The nanobody covers a patch of β-strands and adjoining loops on an HNH endonuclease from Desulfovibrio. The patch is chemically mixed: a tryptophan, a histidine, a cysteine and a proline lie among several acidic side chains and an arginine. All three CDRs reach it.

Target sequence: MTIDDLTIGMEINNDTLCEIFGCSSQGGMRRSKRTNTLVLVSNRVVSTYSDDWDGDTLLYTGMGQKGDQSLTFAQNKTLAESNSNGVTVHLFEVHQRKVYTYCGVVKLVKEPYPSVQEDATGEKRKVYIFPVRPIAS

Starting nanobody: ELQLVESGGGLVQAGGSLTVSCAASGFSLRYGYMGWSRQAPGKERELVAYIIFAGITVYEDTVKGRFTISRDNAKNTLYLQMNSLKPEDTAMYYCARISFLPGSKRYWGQGTQVTVSG

Backbone model:
């Protein structure tokens, strides 16, 4: 199965996702140079990040579970520059344990901006919010 | 102006079926997490079902297999088809935009009463 075989609403497991994209099996942002992609995972079951939809735009929380996040750190930088770095961004949502629902290609539509969220221990810290929108298909 | 209007509630006997609907105006039901919550007398409001952008539906365990959530994007209307109804399903049913973010603005309709006798 390749990326071209994915359709919106398709449910796959984590191993299949990793095989398709050539990416890590962990984390909310998963870079692959092999497929030149970035996979975003929005997990409603076990995530410490607070993502939410605002109209047609997903307000995706950047990576970094503790302390202040940085736009220049790892895949936060990849996503922040995704309109110019040639990387295609794909969204998966998890609403049931071990089930990844393909939500299609998304595009960063506004500049990432800082916000304050609590970590798992209740400590407030700076996060970055990445407004991404599904591409119509 | 954002508005959610529920309808279709009523009295039904145990084992029966009922469909409630929610007409939305001022925004599209296509995106985000749209769903149904219910509140029985003396109990806290509980999430019953929701549907996501990609079309996948999520149900609470107690209604799974009996209830079906759907939406009609052309009519901007959300539905909850309830089969094999039990007296425990008696509640005010609310259509809502579901948010997992603390402090998020919530949009509720006035609700529609479902009463299951027997």
């Amino acid at each position: 199965m390749t990326i071209d075989d994915l359709t919106i609403g398709m449910e796959i497991n984590n191993d299949t996702l990793c095989e398709i994209f050539g990416c890590s099996s962990q984390g909310g942002m998963r870079r692959s140079k092999r497929t030149n992609t970035l996979v975003l995972v929005s997990n409603r079951v076990v995530s410490t990040y607070s993502d939410d939809w605002d109209g047609d735009t997903l307000l995706y929380t950047g990576m970094g579970q503790k302390g202040d996040q940085s736009l220049t750190f790892a895949q936060n930088k990849t996503l922040a520059e995704s309109n110019s770095n040639g990387v295609t961004v794909h969204l998966f949502e998890v609403h049931q344990r071990k089930v990844y629902t393909y939500c299609g290609v998304v595009k960063l539509v506004k500049e990432p901006y800082p916000s304050v969220q609590e970590d798992a221990t209740g400590e407030k810290r700076k996060v970055y919010i990445f407004p991404v929108r599904p591409i119509a298909s | 102006e954002l508005q959610l209007v529920e309808s279709g509630g009523g009295l039904v006997q145990a084992g029966g079926s009922l469909t409630v609907s929610c007409a939305a105006s001022g925004f599209s039901l296509r995106y985000g997490y749209m769903g149904w919550s219910r509140q029985a007398p003396g109990k806290e409001r509980e999430l019953v079902a929701y549907i996501i952008f990609a079309g996948i539906t999520v149900y609470e365990d107690t209604v799974k297999g009996r209830f079906t959530i759907s939406r009609d994007n052309a009519k901007n209307t959300l539905y909850l088809q309830m089969n094999s109804l039990k007296p425990e399903d008696t509640a005010m049913y609310y259509c809502a935009r579901i948010s997992f973010l603390p402090g998020s603005k919530r949009y509720w309709g006035q609700g529609t009463q479902v009463t299951v006798s027997g």

Numbering is sequential along each chain rather than by an antibody scheme. At the start, CDR1 lies against the target's W53 and reaches E93 and H95, CDR2 spans the target's H95, T101, C103 and P134, and CDR3 meets its R44, S50 and D52. Every structure and every change in binding here is computed, not measured. Each trial alters the incumbent, the best design so far, and is judged against it.

## Trial 1: G32L

G32L puts a leucine in CDR1, where the glycine only grazes the target's W53 and G55. For this binder, the substitution is predicted to hinder binding severely, and the starting design remains the incumbent. The variant has no reliable bound structure. A side chain here may crowd the target, or the loop may need a backbone shape that glycine adopts most easily.

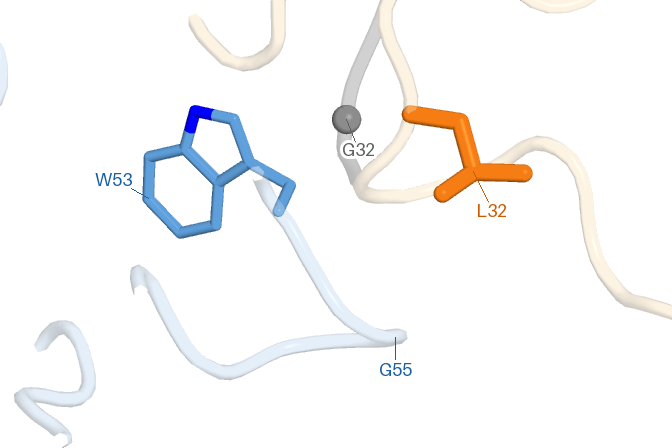
G32L beside the target's W53 and G55, with the old residue in gray, the new one in orange and target residues in blue. Throughout, dashed lines are the polar contacts of just the one model drawn; the text counts only contacts that most of the models share.

## Trial 2: Y31R and F53G

Y31R replaces a CDR1 ring that rests on the target's W53, G55 and D56, while F53G removes a CDR2 ring lying against the target's W53 and P134. After these substitutions, the binder is expected to bind far more loosely, and neither is kept. No convincing placement emerges. Stripping aromatic cover from the tryptophan is a plausible cause, though the two effects cannot be separated.

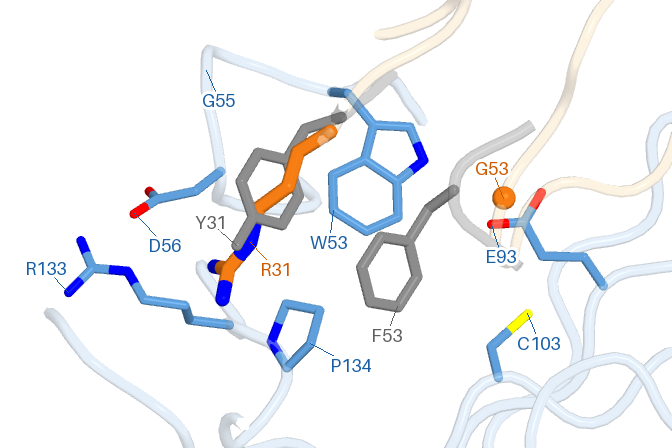
Y31R and F53G, laid onto the incumbent's pose, near target residues including W53, G55, D56 and P134.

## Trial 3: I56V and L101K

I56V trims a CDR2 side chain that touches the target's E11 and T101, and L101K replaces a CDR3 leucine lying against the target's S50 and D52. Given both, the binder is predicted to bind the target better, and this variant becomes the incumbent. V56 keeps the isoleucine's partners, and K101 rests against D52. Lysine may suit that acidic neighborhood, but no salt bridge appears, and neither substitution is tested alone.

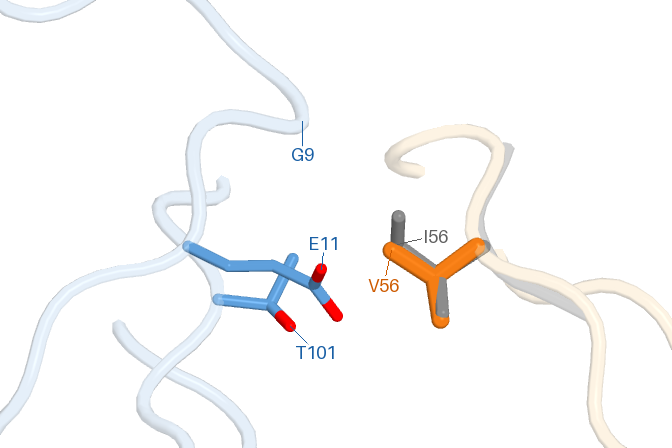
I56V with the target's G9, E11 and T101.

## Trial 4: Y31I and R97Y

Y31I removes the ring covering the target's W53, G55, D56 and P134. R97Y replaces a CDR3 arginine that only brushes target residues W53, D54 and G55. The pair is predicted to hinder binding, so the incumbent stands.

I31 retains only G55, while Y97 hydrogen-bonds to the backbone of W53. Elsewhere, the binder's G32 gains a backbone hydrogen bond with G55, its Y33 gains a hydrogen bond to the target's R44, and its V56 shifts from E11 to G9. The new bonds apparently do not repay the loss of the tyrosine's broad contact.

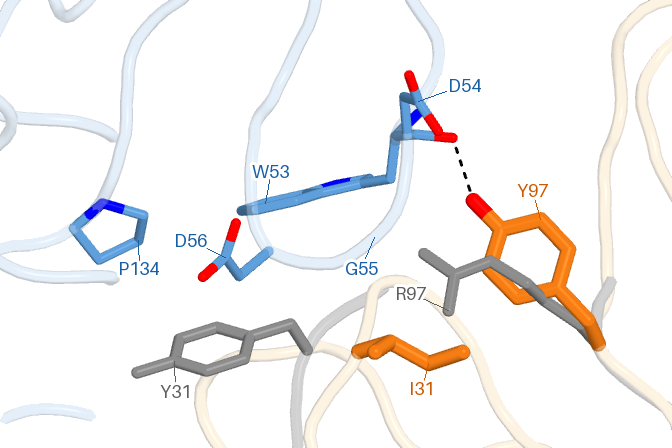
Y31I and R97Y with the target's W53, D54, G55, D56 and P134.

## Trial 5: G32H and F100M

G32H adds a ring where CDR1 skims the target's W53 and G55, and F100M replaces the CDR3 phenylalanine lying against the target's R44. With these changes the binder is expected to bind much more loosely, and both are dropped. The complex cannot be modelled with confidence. Since leucine alone at position 32 is very costly, losing the glycine could suffice, leaving methionine's effect unknown.

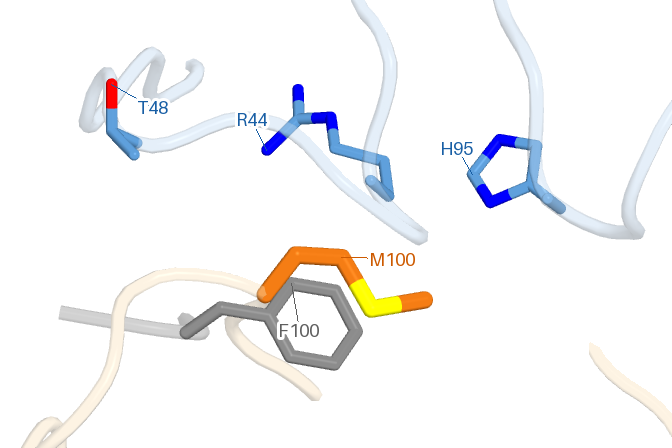
F100M with the target's R44, T48 and H95.

## Trial 6: Y33T and F100K

Y33T shortens a CDR1 tyrosine that hydrogen-bonds to the target's W53 and E93 and nestles against them and H95. F100K puts lysine in place of the ring on the target's R44. If the binder is given this pair, it is predicted to bind far worse, and the incumbent stays.

T33 makes only glancing contact with R44 and H95, and the binder's Y50 loses its hydrogen bond to H95. K100 still lies along R44 and bonds to its backbone. Threonine is probably too short to do the tyrosine's work, though a positive charge beside arginine may also cost something.

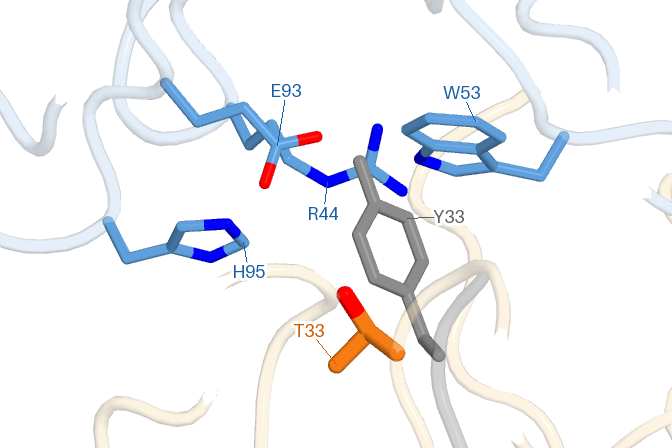
Y33T with the target's R44, W53, E93 and H95.

## Trial 7: A54G

A54G deletes the CDR2 methyl group that sits against the target's C103. For this binder, the substitution is expected to hinder binding, so alanine stays. G54 merely brushes the target's I8 and G9, and the binder's neighboring F53 comes away from the target's W53. The methyl seems both to fill a small space and to help position the adjacent ring, perhaps by limiting the loop's flexibility.

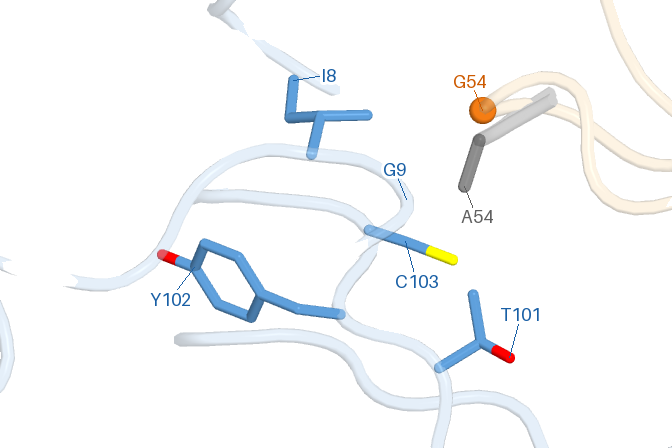
A54G with the target's I8, G9, T101, Y102 and C103.

## Trial 8: G32L and A54L

G32L and A54L enlarge two small residues, the glycine near the target's W53 and G55 and the alanine on its C103. After both substitutions, the binder is computed to bind far more loosely, and the variant is set aside. It has no dependable docked arrangement. G32L does as much by itself, so this says little about whether position 54 has room for leucine.

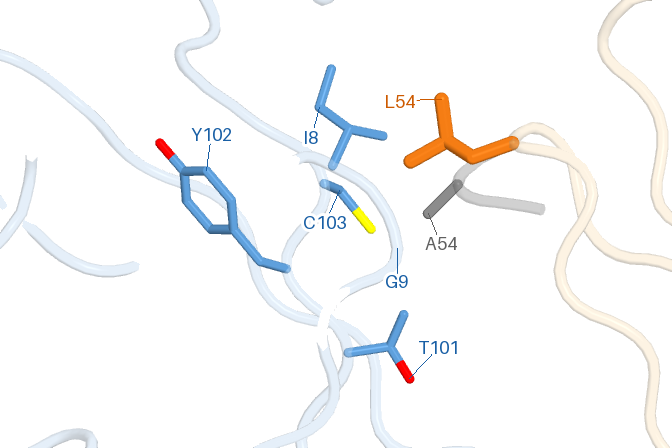
A54L with the target's I8, G9, T101, Y102 and C103.

## Trial 9: F100E and S104E

F100E and S104E bring glutamates into CDR3, replacing the ring on the target's R44 and a serine just within reach of its D52. Given these, the binder is expected to bind the target far worse, and neither is retained. E100 finds no lasting partner, and E104 sits close to the like-charged D52. Lost packing and repulsion plausibly outweigh a new salt bridge between the binder's R97 and D52.

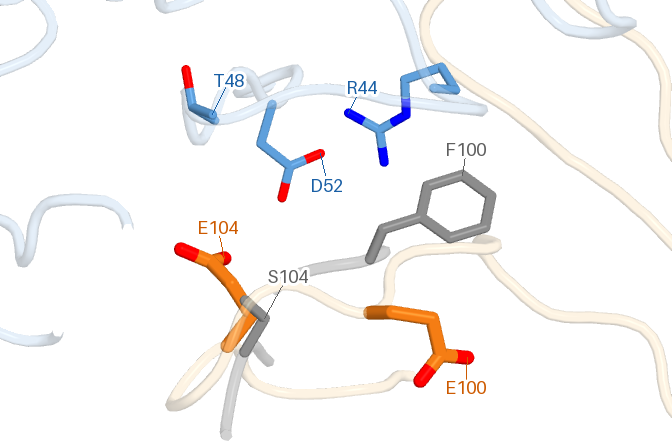
F100E and S104E with the target's R44, T48 and D52.

## Trial 10: I52N and V58T

I52N and V58T put polar groups at two CDR2 positions that press against the target's H95. Together they are predicted to hinder binding greatly, leaving the incumbent in place. The binder's position becomes too uncertain to read contacts from. The sizes change little, which suggests that the histidine ring favors nonpolar neighbors here: polar groups are costly to bury without hydrogen-bond partners.

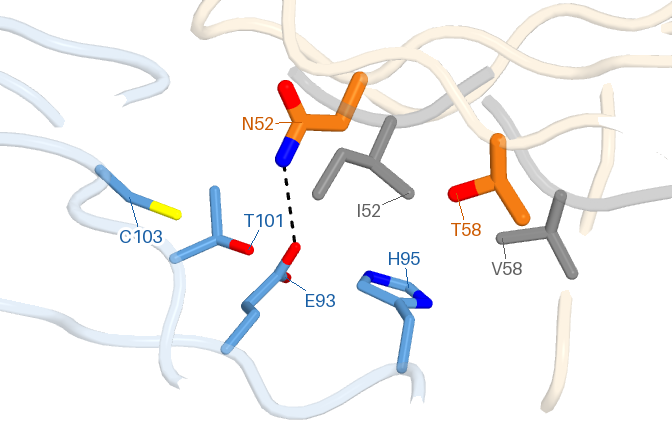
I52N and V58T with the target's E93, H95, T101 and C103.

## Trial 11: Y50F and F100L

Y50F takes the hydroxyl from a CDR2 tyrosine that both touches and hydrogen-bonds to the target's H95. F100L swaps the ring on the target's R44 for a branched chain. Afterward the binder is expected to bind much more loosely, and the pair is discarded. No trustworthy complex results. Phenylalanine cannot make the hydrogen bond, and leucine offers arginine no aromatic face, so either loss could matter.

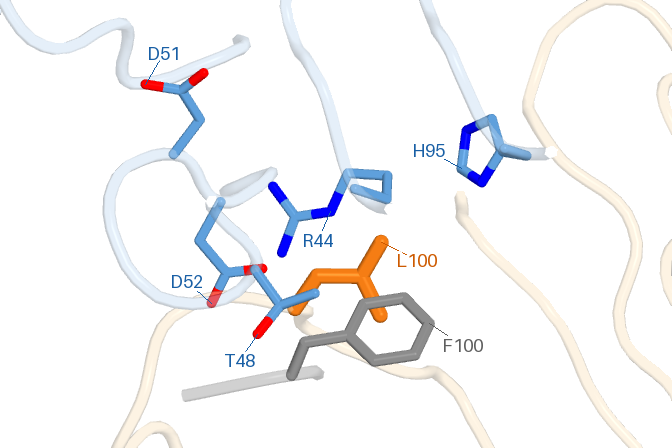
F100L, laid onto the incumbent's pose, with the target's R44, T48, D51, D52 and H95.

## Trial 12: Y33R and F100Y

Y33R replaces the tyrosine held among the target's W53, E93 and H95, and F100Y adds a hydroxyl to the ring on its R44. If the binder is given both, it is predicted to bind far worse, so the incumbent holds. There is no reliable structure to inspect. Y33R is the more drastic change and the likelier cause, trading a rigid ring for a flexible cation near R44, but F100Y cannot be cleared.

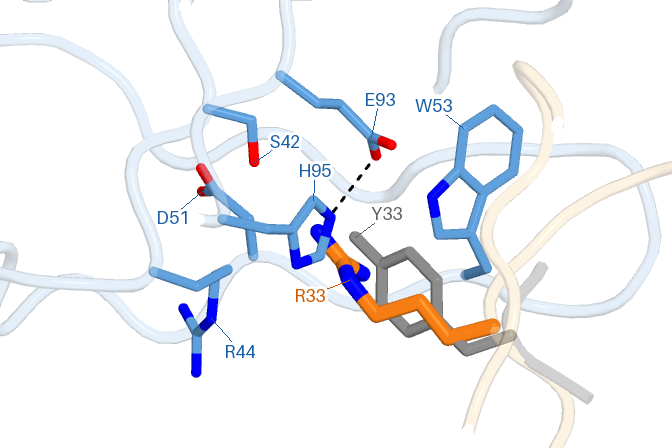
Y33R among target residues including R44, W53, E93 and H95.

## Trial 13: G32I and R97S

G32I and R97S alter residues that lightly touch the target's W53 and G55, with the arginine also skimming D54. For this binder, the pair is computed to hinder binding severely and is not carried forward. Again no bound arrangement is convincing. Every replacement of G32 so far ends this way, consistent with a need for glycine, although losing the arginine may contribute.

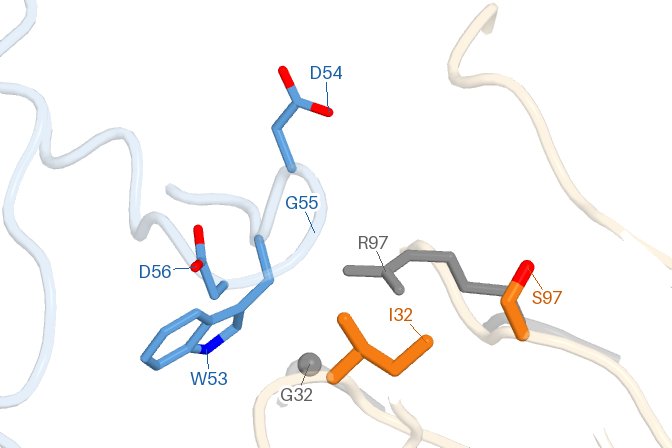
G32I and R97S with the target's W53, D54, G55 and D56.

## Trial 14: V58Y

V58Y puts an aromatic ring in place of the CDR2 valine resting on the target's H95. After this substitution, the binder is predicted to bind tighter, and the variant becomes the incumbent. Y58 keeps H95 and extends to the target's Q96, while the binder's V56 trades E11 for G9. As the only substitution, V58Y earns the credit, probably because the ring covers more of this target loop.

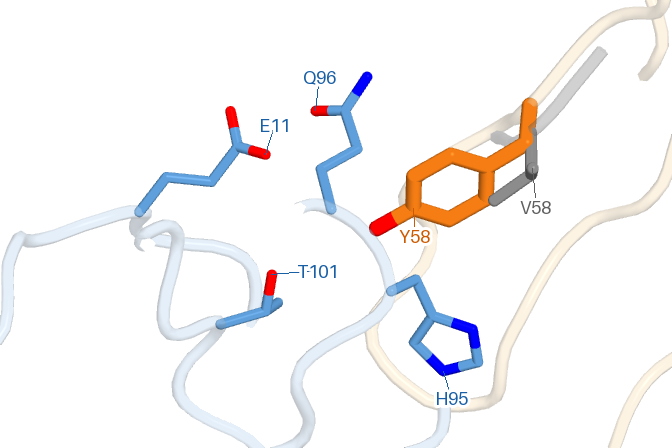
V58Y with the target's E11, H95, Q96 and T101.

## Trial 15: Y33D and S104G

Y33D replaces the tyrosine engaging the target's W53, E93 and H95. S104G removes a serine side chain that, in this incumbent, hydrogen-bonds to the target's D52. Given the pair, the binder is expected to bind worse, and the incumbent is unchanged.

D33 forms a salt bridge with the target's R44 but lies near the negative E93, and G104 makes no persistent contact. The binder also loses the hydrogen bond from Y50 to H95 and the contact of A54 with C103. The salt bridge seems at best partial compensation for the ring.

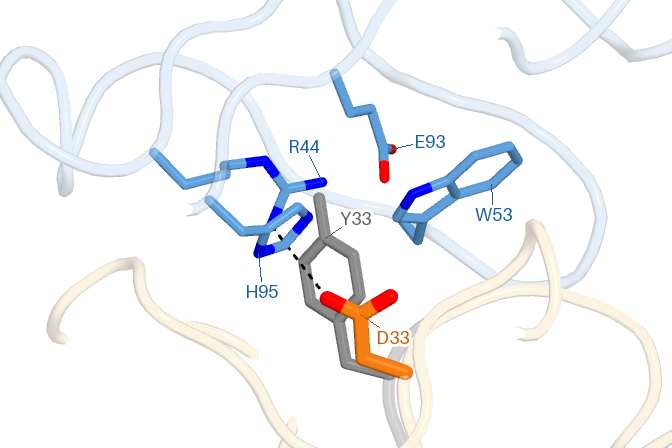
Y33D with the target's R44, W53, E93 and H95.

## Trial 16: L29V and S104G

L29V shortens a CDR1 residue with no consistent target contact, and S104G again removes the hydroxyl bonded to the target's D52. For this binder, the pair is predicted to help binding, and it yields the new incumbent. V29 likewise has no stable partner on the target, and G104 only grazes D52, so the contacts do not explain the gain. The result does suggest that Y33D is the main liability in the previous trial.

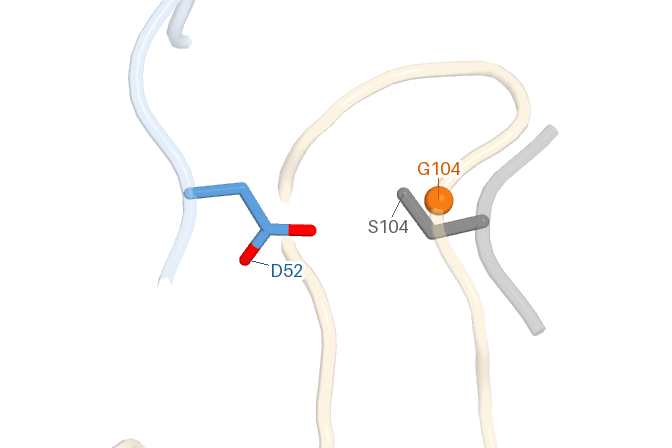
S104G beside the target's D52.

## Trial 17: Y33I and Y50R

Y33I and Y50R replace tyrosines that flank the target's H95, the first hydrogen-bonded to W53 and E93, the second to H95 itself. After these substitutions, the binder is expected to bind far more loosely, and neither is kept. I33 retains only H95, which R50 scarcely reaches. The binder's A54, V56 and F100 also lose the target's C103, T101 and R44, respectively, suggesting that these tyrosines help seat the whole interface.

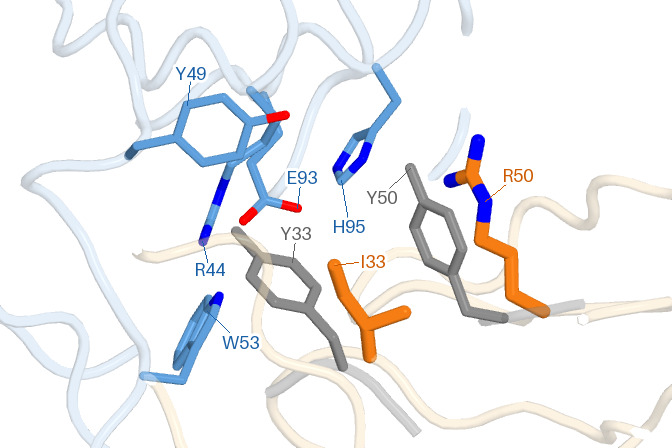
Y33I and Y50R with the target's R44, Y49, W53, E93 and H95.

## The resulting design

The best design of the series is the variant from trial 16, carrying L29V, I56V, V58Y, L101K and S104G. It is predicted to bind far better than the start, and its interface is modelled with confidence.

Final nanobody: ELQLVESGGGLVQAGGSLTVSCAASGFSVRYGYMGWSRQAPGKERELVAYIIFAGVTYYEDTVKGRFTISRDNAKNTLYLQMNSLKPEDTAMYYCARISFKPGGKRYWGQGTQVTVSG

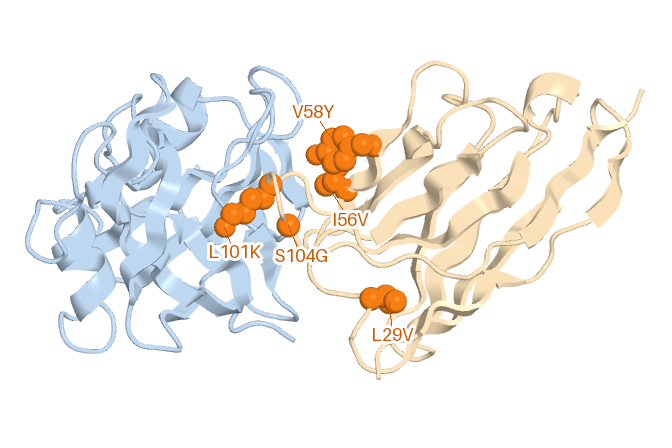
The whole final complex, with the target in pale blue, the binder in pale orange and the side chains that differ from the start as orange spheres.

## What this target wants

The predictions favor an aromatic core around the target's W53 and H95. The binder's Y33 links those residues and hydrogen-bonds to W53 and E93, while its Y31 and F53 add cover on the tryptophan. Around the histidine, the favored binder residues are a hydrogen-bonding tyrosine at 50, a nonpolar isoleucine at 52 and a tyrosine at 58 that also reaches Q96. Two small binder residues appear to support this core: glycine at 32, and alanine at 54 against the target's C103. The evidence is cleanest at 32, 54 and 58, where substitutions are tested alone; the rest is inferred from pairs.

In CDR3, the best design keeps F100 against the target's R44 and meets the acidic D52 with a hydrogen-bonding S99 and a basic K101. Binder positions 29, 56 and 104 accept the smaller valine, valine and glycine. The predictions argue against bulk at 32, glycine at 54, polar replacements at 52 and 58 together, glutamates at 100 and 104 together, and removal of the core rings. In these variants, a new hydrogen bond or salt bridge never makes up for lost aromatic packing.